The starting design was an 83-residue minibinder directed at a fluoroacetyl-CoA-specific thioesterase-like domain-containing protein.

Target sequence: MSLEIGTKATIDYKVLNKDLAANLQISKDDAFPEVFATARMVALMECSAAKMMLPLLKDGELSVGVEVNIKHLAPTLEGDTAISTATFVGMEGKLFKFEIEVVDSGGVIGNGTHTRAIVSNERLMNGAKKRVEK

Starting binder sequence: ELAWIEITVQRLEKDPDKVVITITDPDGIRTSLYYSRDEVNAPASLEDAPEIRLGNVRLLIDPETVKREGDRYSARALRSRIR

The two are predicted to dock like this:
């Protein structure tokens, strides 16, 4: 199976308390507003592309993000639905390229480009260990 | 992966060469996949088809949950992989 250019996937995602920037602190001193976090919007965007790629994966394979280039354009409150639509726009070598738009009840909240690769989970994990061996 | 999902398969009214597969997972997250008919082996009737194939993904249909509303059908399914 291969993807046709223009293939789409959407995810309808209700923004939960855990998805708010106020709850994505790295340190105790981080203070962020109670709106849908940019990092969580990126996760949603990645998931919409990844869902489209699931049929392409062989046993033991996963897709991983390679590049994310996006803008977060509007804030979304807890309880609203964020809808991410990924469109497949072609290959760059073995990399899958996507254009992704996210909307909420008020309109567009973000958009951008994203690339993903298919990897062997075992090889990826082994490579991560080898990177840090001294 | 052995989680029950709810699926809906529907032809697009304005583009008869396109199929929408909507999947609702156990957490209620709803995904819609817009494929051409050439990308999806979706049967016309789930009563006669125990599975839907989407590339290397198998959706194993629970026949007791099949509902049909015109060109749209829905069911519970198990998602597995073709080896």
């Amino acid at each position: 199976m291969s993807l046709e250019i223009g293939t789409k996937a959407t995810i309808d995602y209700k923004v939960l308390n855990k998805d708010l920037a106020a709850n994505l602190q790295i340190s105790k001193d981080d203070a962020f507003p109670e709106v849908f976090a940019t990092a969580r919007m990126v996760a949603l965007m990645e998931c919409s592309a990844a869902k489209m790629m699931l049929p392409l994966l062989k046993d033991g394979e996963l897709s991983v993000g390679v590049e994310v280039n996006i803008k977060h354009l509007a804030p979304t409150l807890e309880g609203d639905t964020a809808i991410s639509t990924a469109t497949f726009v072609g290959m760059e070598g073995k990399l899958f390229k996507f254009e992704i738009e996210v909307v909420d009840s008020g309109g567009v909240i973000g958009n951008g480009t994203h690339t993903r690769a298919i990897v062997s989970n075992e090889r990826l994990m082994n490579g991560a260990k080898k990177r840090v061996e001294k | 992966e052995l989680a029950w999902i709810e699926i809906t398969v529907q032809r697009l009214e304005k583009d008869p060469d396109k199929v929408v597969i909507t999947i609702t997972d156990p957490d209620g997250i709803r995904t819609s996949l817009y494929y051409s008919r050439d990308e999806v082996n979706a049967p016309a009737s789930l009563e006669d088809a125990p599975e839907i194939r989407l590339g290397n993904v198998r959706l194993l249909i629970d026949p007791e949950t099949v509902k049909r509303e015109g060109d749209r059908y829905s069911a519970r399914a198990l998602r597995s992989r073709i080896r």

All structures and changes in binding described here were computed, and none was checked experimentally.

The binder's third strand ran antiparallel to a target strand, with R30, S32 and Y34 forming backbone hydrogen bonds to target D12, T10 and K8, respectively. The intervening binder side chains, T31, L33 and Y35, lay against that strand and an adjacent target helix. Binder L54, N56 and V57 met the end of this helix around target P55, while binder K18 formed a salt bridge with target E4. Each mutant was built on and compared with the baseline, the best design up to that point.

The L33R mutant was predicted to bind far worse and could not be placed reliably on the target. Binder L33 had rested against target A9 and K51. Arginine probably brought positive charge into a spot suited to hydrocarbon, next to a lysine.

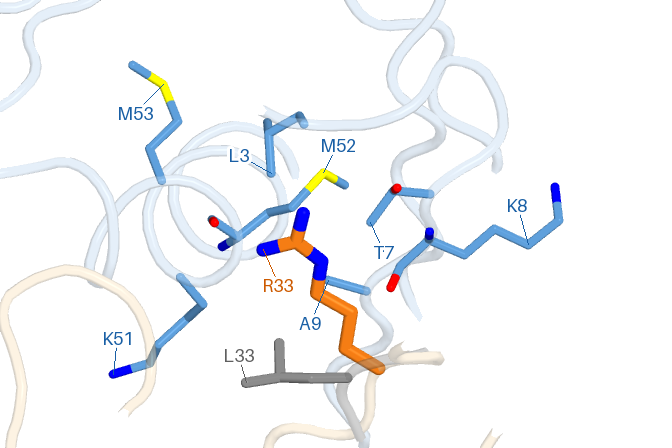
L33R overlaid on the baseline pose, with the old side chain gray, the new one orange and target residues, including A9 and K51, blue. Dashes in these pictures mark polar contacts in a single prediction; the description keeps to bonds found in a majority of the models.

With R30H, T31R, L33Q and L54I together, predicted affinity fell sharply and the binding mode became uncertain. Binder T31 had contacted target I11 and K51, and binder L54 target M1 and P55. Added charge at 31 or polarity at 33 may have spoiled the packing, although no mutation was isolated.

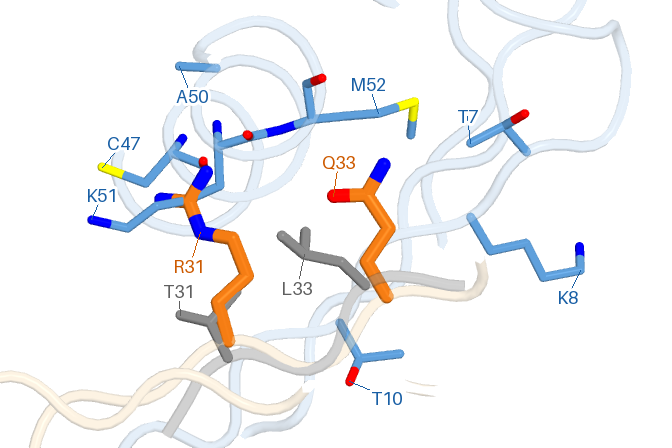
L33Q and T31R overlaid on the baseline pose near target T10, K51 and M52.

E39V raised predicted affinity and became the baseline. The binder's glutamate had hydrogen-bonded to the backbone of target E4 but also lay near its negative charge. Valine gave up that bond and kept the contact with target M1, so relief of repulsion probably outweighed the loss.

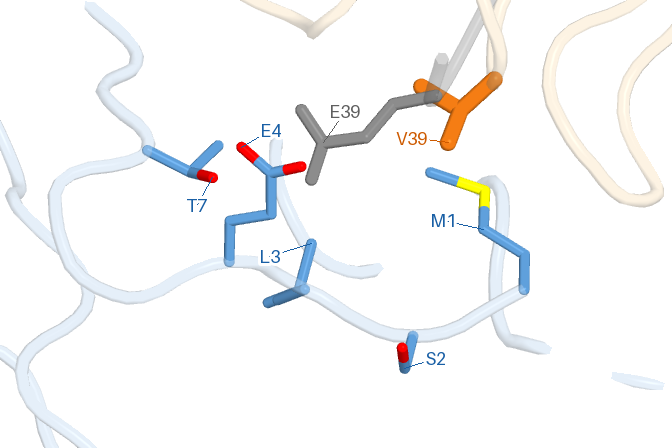
E39V beside target M1 and E4.

Predicted binding was much weaker for R30E, which had no dependable pose. In the baseline, binder R30 formed a salt bridge with target D12 in addition to their backbone pairing. Reversing the charge presumably turned attraction into repulsion.

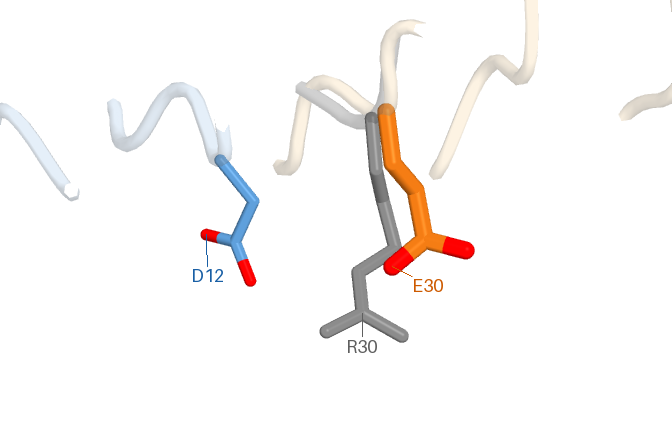
R30E beside target D12.

The combination of K18R, R30Y, S32T and Y34A ranked far lower, with no convincing placement. Binder K18 had by then only grazed target E4, but the other positions all paired with the target strand. Losing the charge facing target D12 or the ring against target K8 could each have contributed.

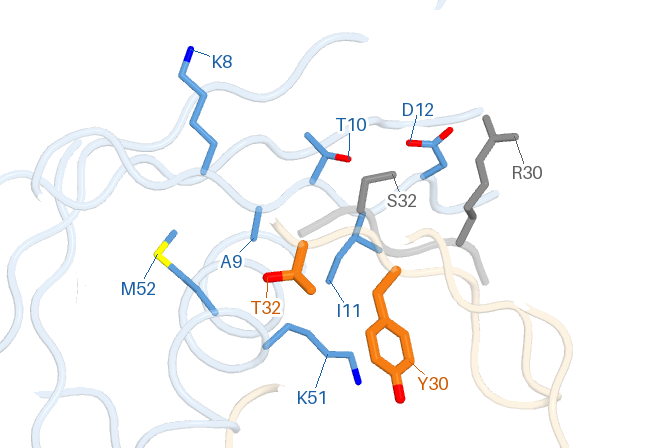
R30Y and S32T overlaid on the baseline pose near target K8, T10 and D12.

Y35M was predicted to bind better and was carried forward. The binder's tyrosine had contacted target M1 and T7 and hydrogen-bonded to the backbone of target M52. Methionine instead nestled against target T7, M52 and P55, suggesting that a flexible nonpolar chain fitted better between strand and helix. Binder V39 also traded target M1 for P55, and binder S36 lost its hydrogen bond to target E4.

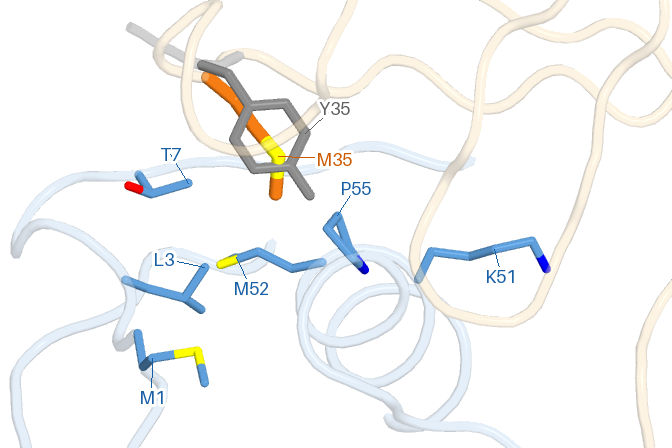
Y35M among target M1, T7, M52 and P55.

P63S left computed binding essentially unchanged and was not kept. Neither residue at this binder loop position made lasting contact with the target.

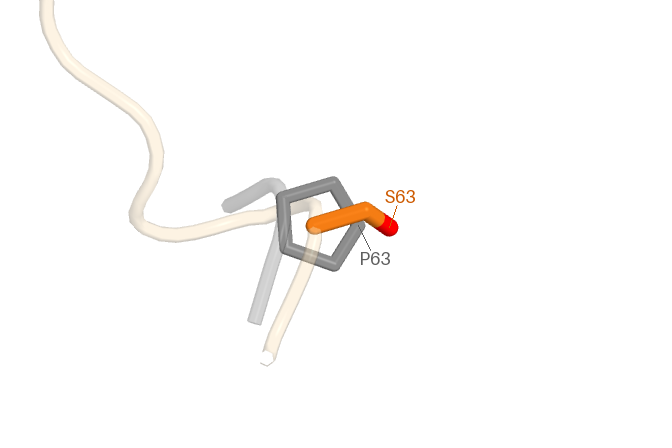
P63S, with no target residue close enough to draw.

V39M ranked about level with the baseline, which was retained. The longer binder side chain reached target M1 as well as P55, without evident benefit.

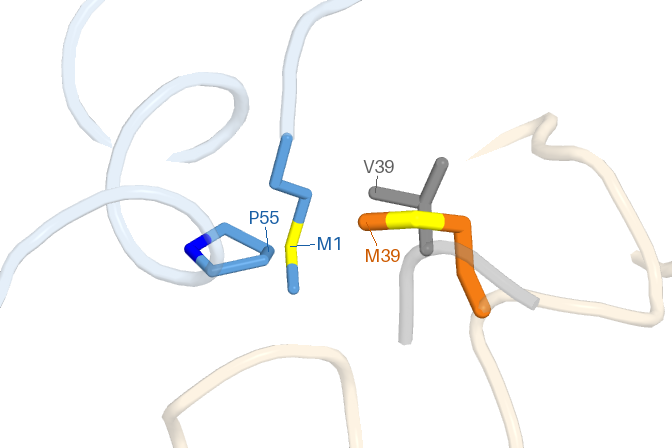
V39M beside target M1 and P55.

D71N made no appreciable difference to predicted affinity and was set aside. It removed a charge from a binder loop that did not engage the target.

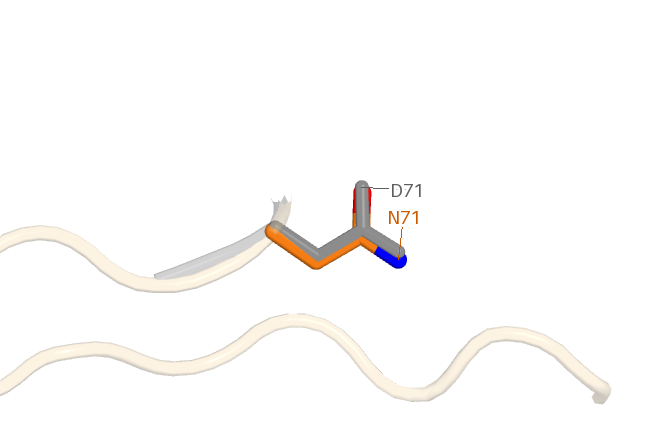
D71N, with no target residue in range.

Computed binding went down steeply with L54K, and the pose was left unresolved. In the baseline, binder L54 leaned against the target's own L54. Lysine probably fared poorly because covering this hydrophobic patch would have buried its charge.

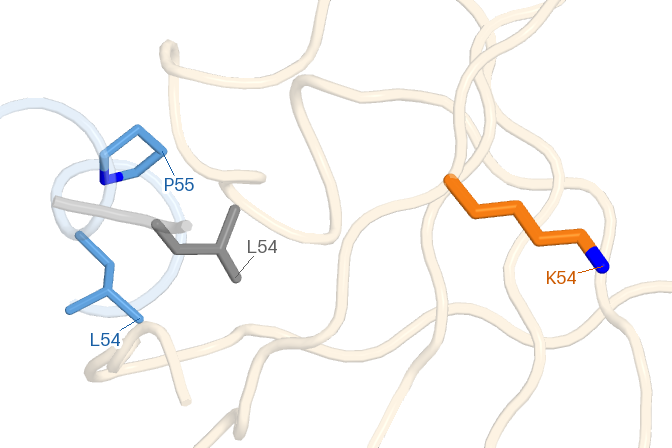
L54K overlaid on the baseline pose beside target L54 and P55.

A mutant carrying T31S, L33M, L54A and V57I was predicted to bind much worse and lacked a trustworthy pose. Binder T31 and L33 had flanked target K51, while binder L54 and V57 covered target L54. No charge was added, so lost bulk or altered shape was a plausible cause, though the individual effects were not separated.

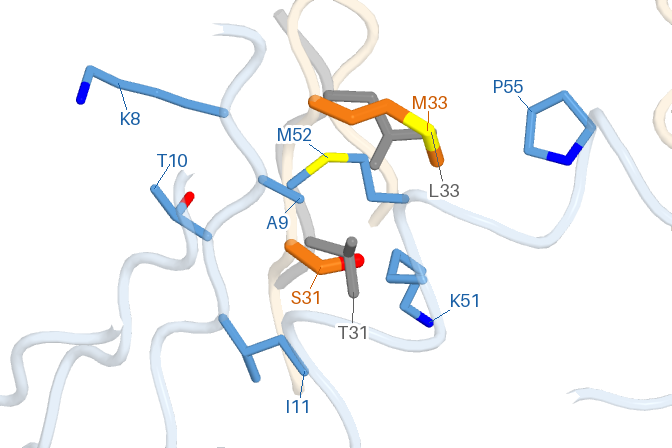
L33M and T31S near target A9, I11 and K51.

Combining R30I, Y34F, N56D and R81Q greatly weakened predicted binding, leaving the placement in doubt. Binder N56 had hydrogen-bonded to the backbone of target L57, K58 and E61, whereas binder R81 merely brushed target L62. Aspartate lacks asparagine's side-chain hydrogen-bond donor, and R30I removed the salt bridge to target D12. Either might have mattered.

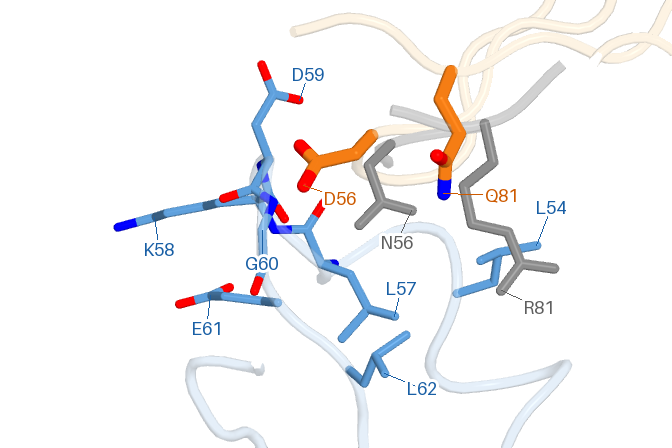
N56D and R81Q overlaid on the baseline pose near target L57, K58, E61 and L62.

S36A, V39M, A44G and D71N together ranked higher and formed the new baseline. Binder M39 contacted target L56 as well as P55, and binder A36 lightly touched target E4, while positions 44 and 71 stayed out of contact. Because V39M and D71N had each been neutral alone, the gain may have come from the other mutations or from the combination.

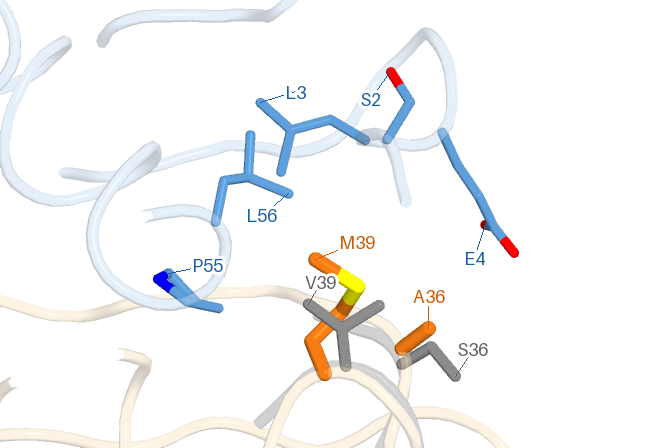
V39M and S36A near target E4, P55 and L56.

Predicted affinity held steady with Q10E, which was not adopted. This position in the binder's first strand lay outside the interface, although binder R30 lost its packing against target D12.

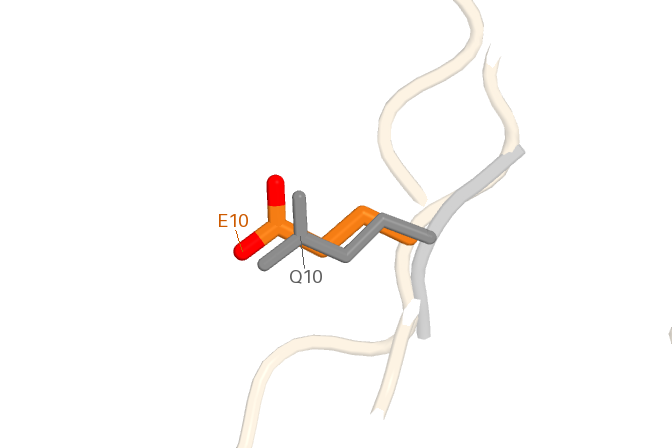
Q10E, with no target residue near enough to show.

Predicted binding was stronger with I5V and D15E, and both entered the baseline. Neither binder position contacted the target consistently, and the only new feature was a seemingly unfavorable approach of binder D17 to target E4. The contacts did not explain the gain.

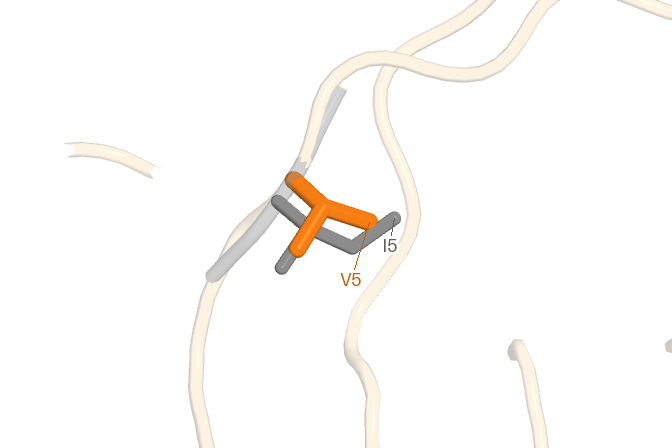
I5V, with no target residue in range.

L2E ranked much the same as the baseline and was dropped. Near the binder's N terminus, neither leucine nor glutamate engaged the target.

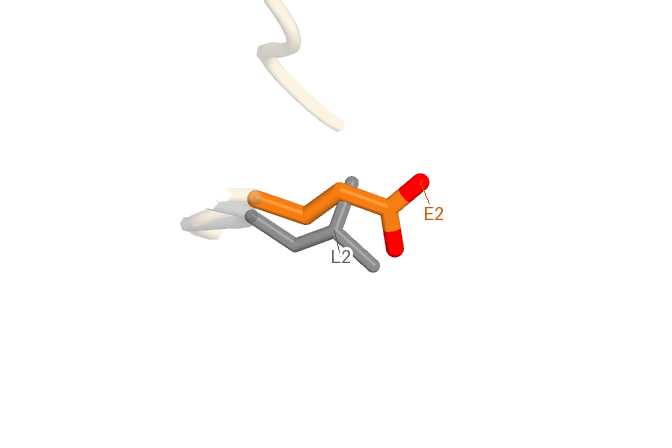
L2E, with no target residue close enough to draw.

Computed binding hardly moved with V20I, so valine stayed. The extra carbon, in the binder's second strand, created no target contact.

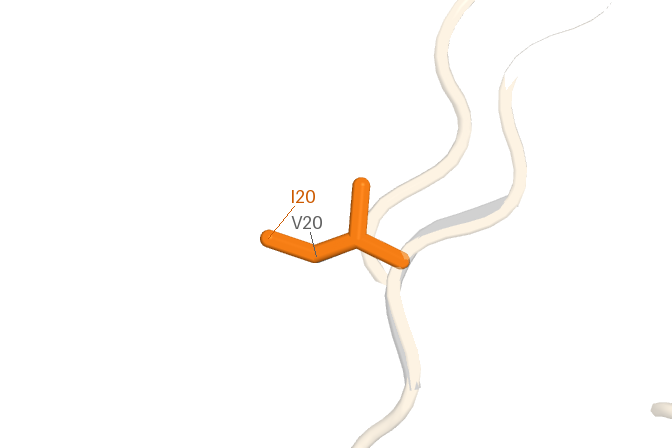
V20I, with no target residue near enough to show.

With G28F, S32F, M39V and R83L, predicted affinity fell markedly and no reliable pose emerged. Binder S32 had paired with target T10, G28 had made no persistent contact, and R83 had skimmed target D59 and G60. Valine had been tolerated at 39 earlier, so the bulky rings on the pairing strand were likelier causes, though neither was tested alone.

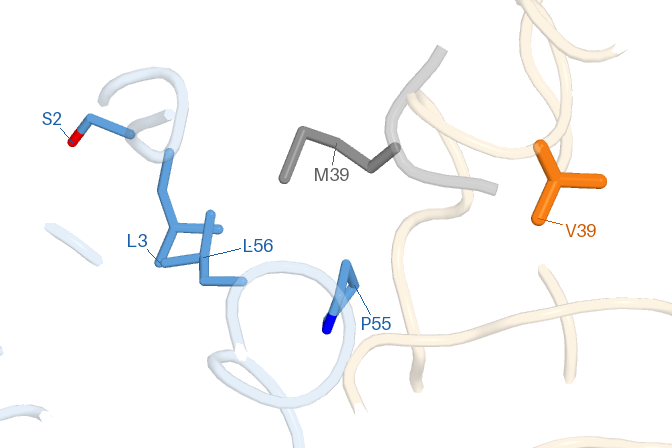
M39V overlaid on the baseline pose near target P55 and L56.

The best design overall carried I5V, D15E, Y35M, S36A, E39M, A44G and D71N. It was predicted to bind far better than the starting design, and its interface was modelled with confidence.

Final binder sequence: ELAWVEITVQRLEKEPDKVVITITDPDGIRTSLYMARDMVNAPGSLEDAPEIRLGNVRLLIDPETVKREGNRYSARALRSRIR

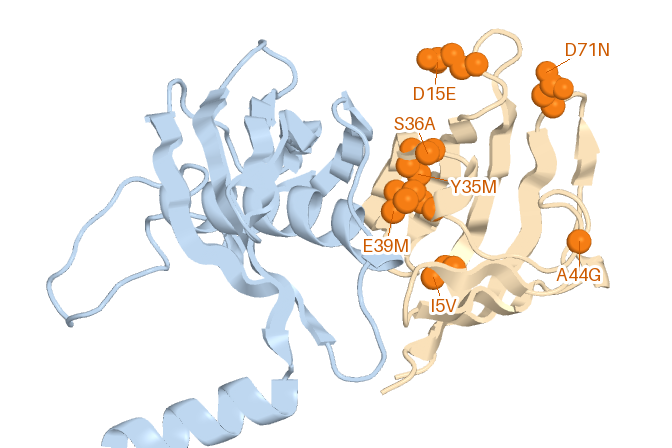
The final complex, with the target pale blue, the binder pale orange and side chains differing from the start as orange spheres.

For this target, the predictions favored a binder strand paired through positions 30, 32 and 34 with target D12, T10 and K8, and arginine at 30 facing the aspartate. Nonpolar packing beside this strand relied on binder L33 against target A9 and K51, a flexible methionine at 35 against target T7 and P55, and binder L54 near target L54 and P55. At binder position 39, valine or methionine was preferred to a glutamate near target E4. Binder T31, S32, Y34, N56 and V57 also carried contacts and appeared worth keeping, although they were altered only in combinations.

The predictions disfavored positive charge at binder positions 33 and 54 and negative charge at 30. Every mutant that changed several residues of the pairing strand between positions 28 and 34 also ranked far lower, whereas single mutations away from the interface made little difference.